# Mutating a minibinder against a bacterial protein

The target is a putative DNA-binding domain-containing protein from bacteria, or possibly one domain of it.

Target sequence: MLDALIAPGGVDAAAIAAAVLPGPKLSASGCLAIYQRSYIQRLRTCLKEQFPASCHAIGGQLFADFADEYLRDCPSESHTLYELGKRFPQWIEDNRPDRDEPAERRETWIDFMVDLAGYERELYRLFDAPGHEGKPWPDTTADDEALILQPCLALVRHGYPVAWYYHEVRAERSPPFPAARPSSAVILRRDFLTHTYPITPQHHRFLSLMQQTMHVPTALEQVAAETGCDLEEVKRSWRDQVRGPWLEAGFFIERWALDASHSVV

Starting binder sequence: GLEKVLEALKKYVEEGEEALEELEEEMEEYIEAIGGDEEVLKELVELVVESIDELTELEAWQIILHFAWKYRKKKNKQKNQ

This is the structural model for those sequences.
Amino acid sequence: MLDALIAPGGVDAAAIAAAVLPGPKLSASGCLAIYQRSYIQRLRTCLKEQFPASCHAIGGQLFADFADEYLRDCPSESHTLYELGKRFPQWIEDNRPDRDEPAERRETWIDFMVDLAGYERELYRLFDAPGHEGKPWPDTTADDEALILQPCLALVRHGYPVAWYYHEVRAERSPPFPAARPSSAVILRRDFLTHTYPITPQHHRFLSLMQQTMHVPTALEQVAAETGCDLEEVKRSWRDQVRGPWLEAGFFIERWALDASHSVV
Amino acid sequence: GLEKVLEALKKYVEEGEEALEELEEEMEEYIEAIGGDEEVLKELVELVVESIDELTELEAWQIILHFAWKYRKKKNKQKNQ
């Protein structure tokens, strides 16, 4: 039972229903209805576990309404626990009551909720994503030509300080609804722990280009070209301010640190 | 008005589920009358916290958001029919 509820491929409602036996006063359809309610409650609990700060922000009653509507609107995505919450942040945006209003008349707490749920989804996704644990990490002697982004890294942008809010909730404090504060960040996993690093919008663009090029010199050239900044100034900022801290934090691996048993020396 | 909402909230805090239907009715009428704008809802939270010692700002916010969401969803269904 438990393995079927959390196994890849999701939970089969027919298998759950077959486990229910009728009592003396209940028909088979009555027993099935009780069992179906229990299944839905388990899915709500799973969503709450994947979005604890979102639940804290709006309270358990409204979160349960969100979960019920989401599960009804996106039933095919609940075949695995890993996929269960995948569409939840976007569902909030798509189903907000003020969706058709001009942006200046839209409610800011909903904008905050979309950001917060999105942050929580990325944390959950990275928890099980393929990573670099147990493999060597480069130090400051590594060649820039060899650096690529580590495999378990996400670039994010938010209009609200949702990383701060999340961690305040996890610390069992009751943070207030925060004012808007545009932010860019990296979320990465190293040694089975996730970390969030604030970055500038220029840093975010450089890292986005790294995801495409997998080559530091090329990404530096493209950032300079796009921003109109002098390339030598961009290179200097990289060498003197960015590279060292990011290597230490685990932003990069060397391309030959991938499984060398099947690759070039 | 506001005074009726505050009284219904006090009953809800003290009596729980017994006062829920009255709170729903008073809150819906009040939100309809004031328009339910976020700025107005924030002012309502401040007034609730000032008037009801048993509620934290977070709890007041959670309750008010829940009713505002229900009201707006209901209003949107009526427009689209």

All structures and binding outcomes here are computed predictions, not measurements.

## 1. Position 62

Should Q to N at binder position 62 be kept or cut?

Cut: predicted binding is far worse than for the starting template. Q62, in helix 4, hydrogen-bonds to the backbone of target H56. N62 still rests on target I58 and G59 but loses that bond, probably because it is too short.

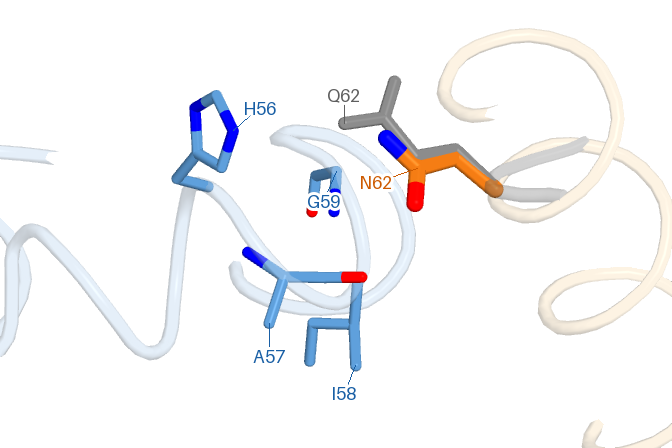
Q to N at position 62, with the old side chain gray, the new one orange and target H56, I58 and G59 blue. In every panel, a dashed line is a polar contact in that particular model; the discussion ignores those that don't recur across predictions.

## 2. Position 38

Does E to K at position 38 make a better binder than the template?

No, a far poorer one is predicted. E38, in helix 3, hydrogen-bonds to target T108 and the backbone of T108 and W109. K38 bonds to the backbone of target R106 instead. Lysine cannot accept hydrogen bonds, which this site appears to need.

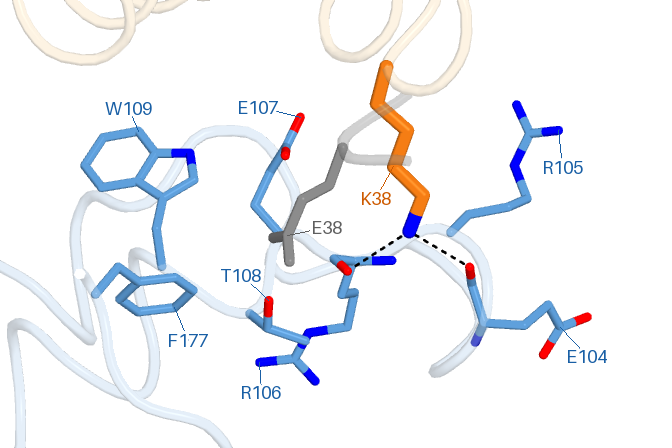
E to K at position 38, with target R106, E107, T108 and W109.

## 3. Position 12

What does Y to R at position 12 do to affinity?

It lowers predicted affinity, so the template stays. Y12, in helix 1, has no lasting target contact, and R12 only grazes target Q61. Binder W61 loses contact with target W109, but the contacts offer no clear cause.

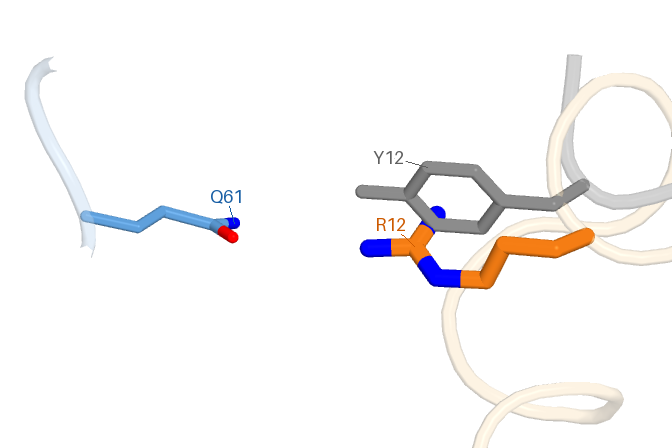
Y to R at position 12, with target Q61.

## 4. Position 58

What is the call on L to H at position 58?

Cut it; modelled binding worsens. L58, in helix 4, lies against target H56. H58 adds hydrogen bonds to that residue and reaches target A57 and S174. However, binder E38 and W61 lose contacts with target W109, and binder K42 with target F177. Accommodating the ring may disturb the wider interface.

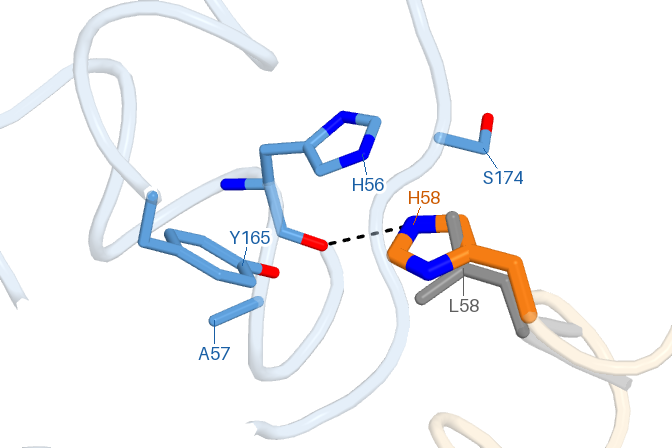
L to H at position 58, with target H56, A57 and S174.

## 5. Position 42

Is the mutant with K to H at position 42 a better binder?

No, it is predicted to be poorer and is dropped. Both side chains meet target F177 from helix 3, but binder W61 no longer touches target W109. Histidine may lack the reach or charge that suits this spot.

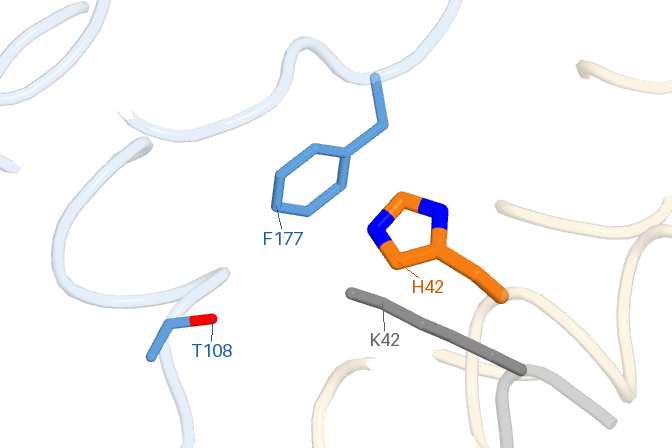
K to H at position 42, with target T108 and F177.

## 6. Position 58

How does L to V at position 58 affect affinity?

It raises computed affinity, and this mutant becomes the template. Where L58 touches target H56, V58 sits against target P176. Given the histidine result, a compact nonpolar side chain seems to fit best beside this proline ring.

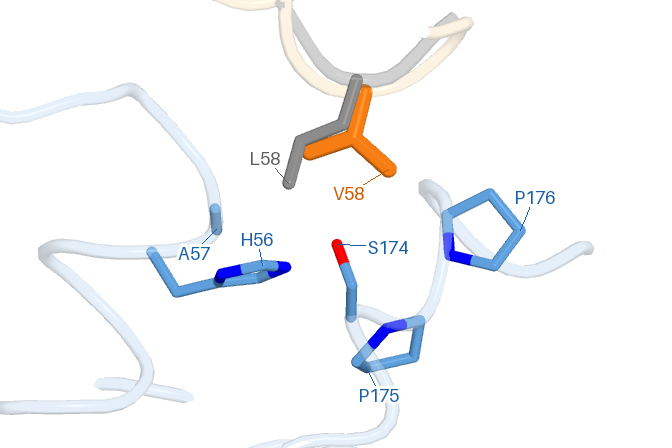
L to V at position 58, with target H56 and P176.

## 7. Position 65

Keep or cut L to N at position 65?

Cut; binding is expected to weaken. L65, in helix 4, lies against target I58 and W109, while N65 retains only W109. A polar amide is probably a poor match for these hydrophobic neighbours.

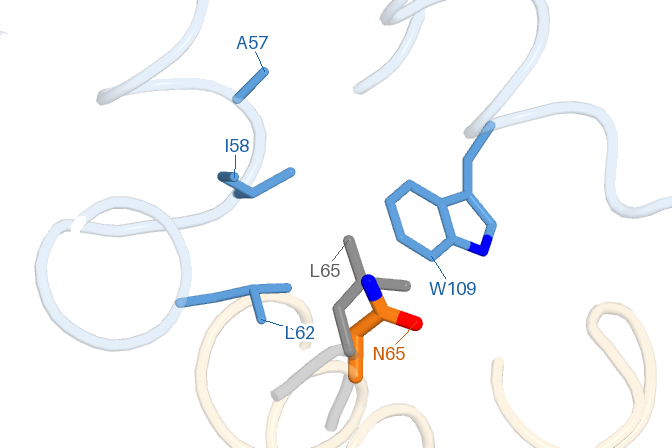
L to N at position 65, with target I58 and W109.

## 8. Position 61

Does W to R at position 61 improve on the template?

No, predicted binding is on par, so W61 stays. In helix 4, it contacts target W109 and F177. R61 keeps F177, gives up W109, and hydrogen-bonds to target Y165 and the backbone of A57. Nearby contacts also shift, and the gains and losses apparently balance.

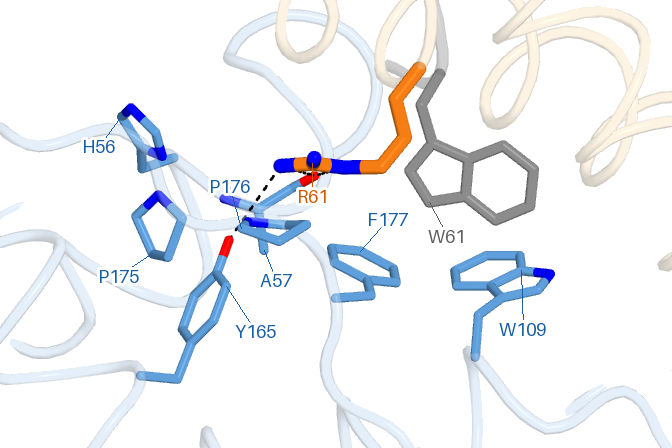
W to R at position 61, with target A57, W109, Y165 and F177.

## 9. Position 66

What happens to affinity with H to D at position 66?

Predicted affinity falls, and the mutation is discarded. H66, in helix 4, touches target Q61 and L62 and hydrogen-bonds to target D65. D66 loses these contacts and puts a negative charge beside that aspartate, which likely repels it.

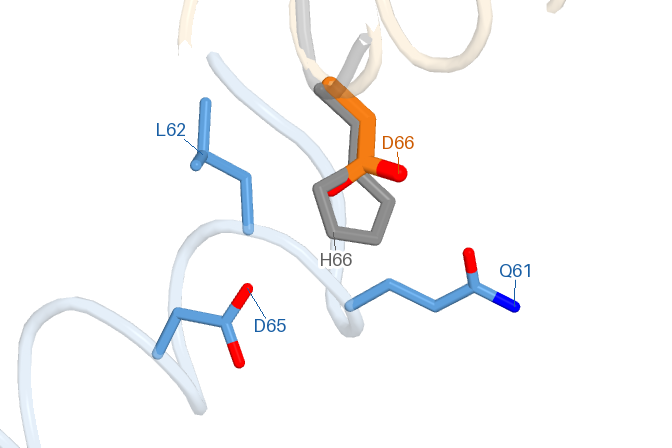
H to D at position 66, with target Q61, L62 and D65.

## 10. Position 38

What is the verdict on E to I at position 38?

Cut it; computed binding is far worse. I38 merely brushes target E107 and W109. It removes the like-charge pairing with E107, but also the hydrogen bonds to target T108 and W109. As with lysine, losing an acceptor seems the likely cost.

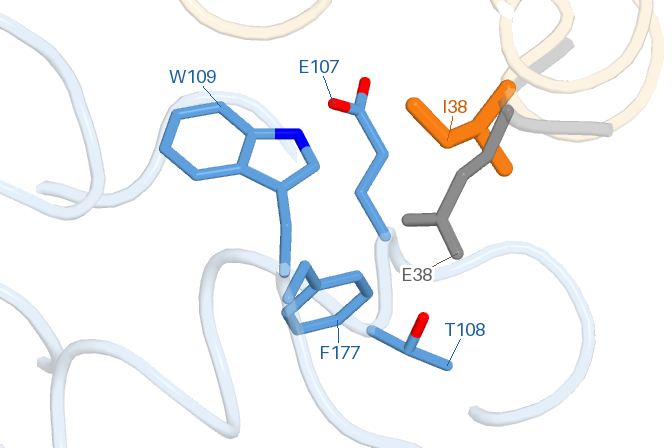
E to I at position 38, with target E107, T108 and W109.

## 11. Position 42

Does K to R at position 42 give a better binder?

No, the two are predicted to bind about equally, and K42 remains. R42 preserves the contact with target F177 and adds a hydrogen bond to target T108 without evident benefit. Unlike histidine, either long, positive side chain seems to serve.

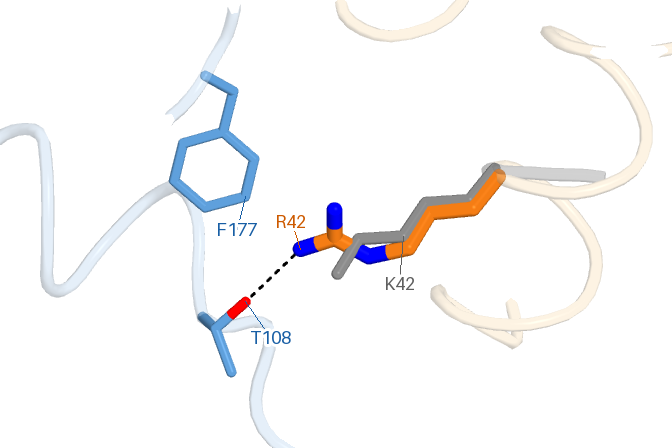
K to R at position 42, with target T108 and F177.

## 12. Position 57

What does E to G at position 57 do to affinity?

It sharply lowers modelled affinity, so the template stands. E57 only skims target P176, and G57 has no stable contact. Elsewhere, binder E38 loses contacts with target E107 and T108, while binder L2, E3 and Y30 newly reach the target. Flexible glycine may destabilize helix 4 and change how the binder sits.

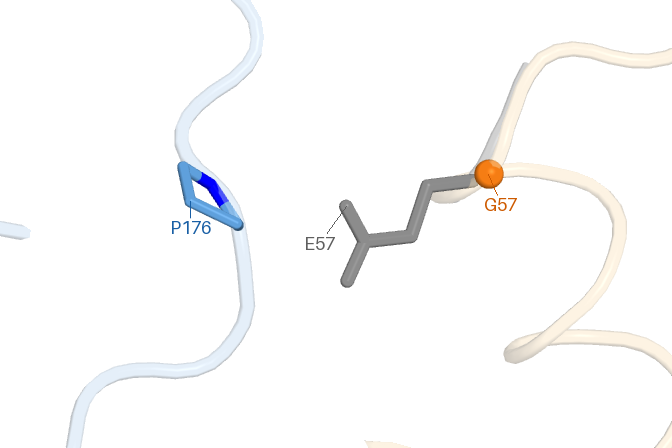
E to G at position 57, with target P176.

## 13. Position 24

Should E to S at position 24 be kept or cut?

Kept: predicted binding improves, making this the template. Neither E24 nor S24, in helix 2, has a persistent contact with the target, so the contacts do not explain the gain.

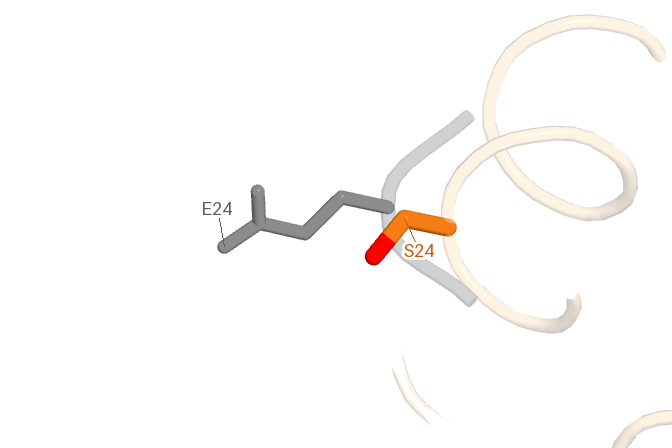
E to S at position 24, with no target residue near enough to draw.

## 14. Position 72

Is the mutant with R to M at position 72 a better binder?

Yes, it is predicted to be, and it becomes the template. R72, in helix 4, touches target P97 and forms a salt bridge with target E107. M72 gives up the bridge, still touches both residues, and also reaches target W109 and I110. Binder W69 gains contact with I110 too. The added hydrophobic packing plausibly outweighs the lost charge pair.

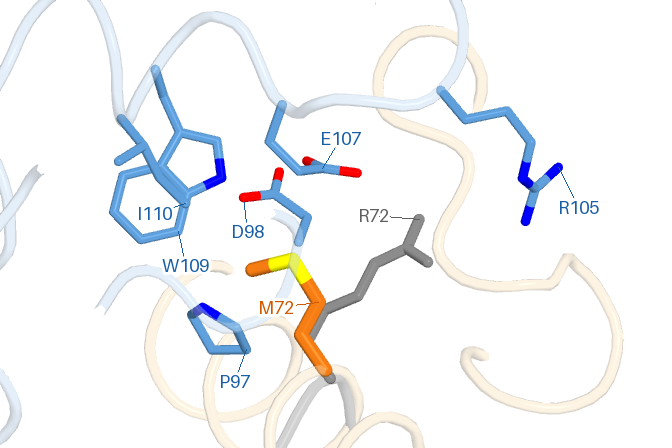
R to M at position 72, with target P97, E107, W109 and I110.

## Which design is best overall?

The best carries E to S at position 24, L to V at position 58 and R to M at position 72. It is predicted to bind far better than the start, and its interface is modelled with confidence.

Final binder sequence: GLEKVLEALKKYVEEGEEALEELSEEMEEYIEAIGGDEEVLKELVELVVESIDELTEVEAWQIILHFAWKYMKKKNKQKNQ

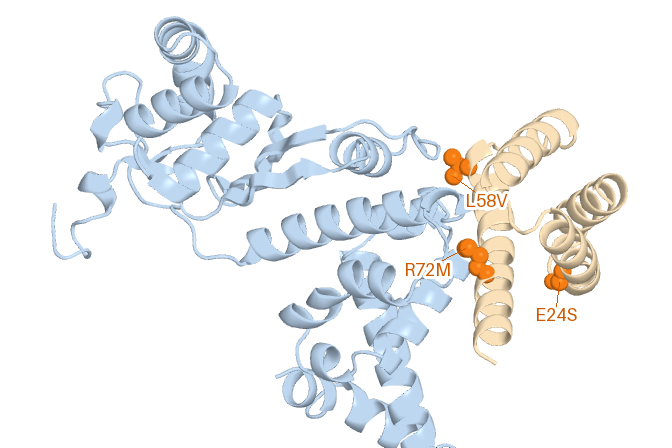
The final complex, with the target pale blue, the binder pale orange and side chains that differ from the start as orange spheres.

## What does this target want from a binder?

The predictions favor an interface carried by helix 4, supported by E38 and K42 in helix 3. On the nonpolar side, they favor compact V58 against target H56 and P176, L65 against target I58 and W109, and M72 against target W109 and I110. Binder W69 also packs broadly, and binder K73 and K79 form salt bridges with target E69 and E101, though no mutant tests these positions.

Among polar contacts, they favor an acceptor at 38 for target T108 and W109, glutamine's reach at 62 for the target H56 backbone, and a partner at 66 for target D65. Position 42 accepts K or R, and position 61 accepts W or R.

They disfavor K or I at 38, a shorter amide at 62 and glycine at 57 most strongly, followed by R at 12, H at 42 or 58, N at 65 and D at 66. Extra hydrogen bonds alone do not ensure better predicted binding, especially when other contacts are lost in exchange.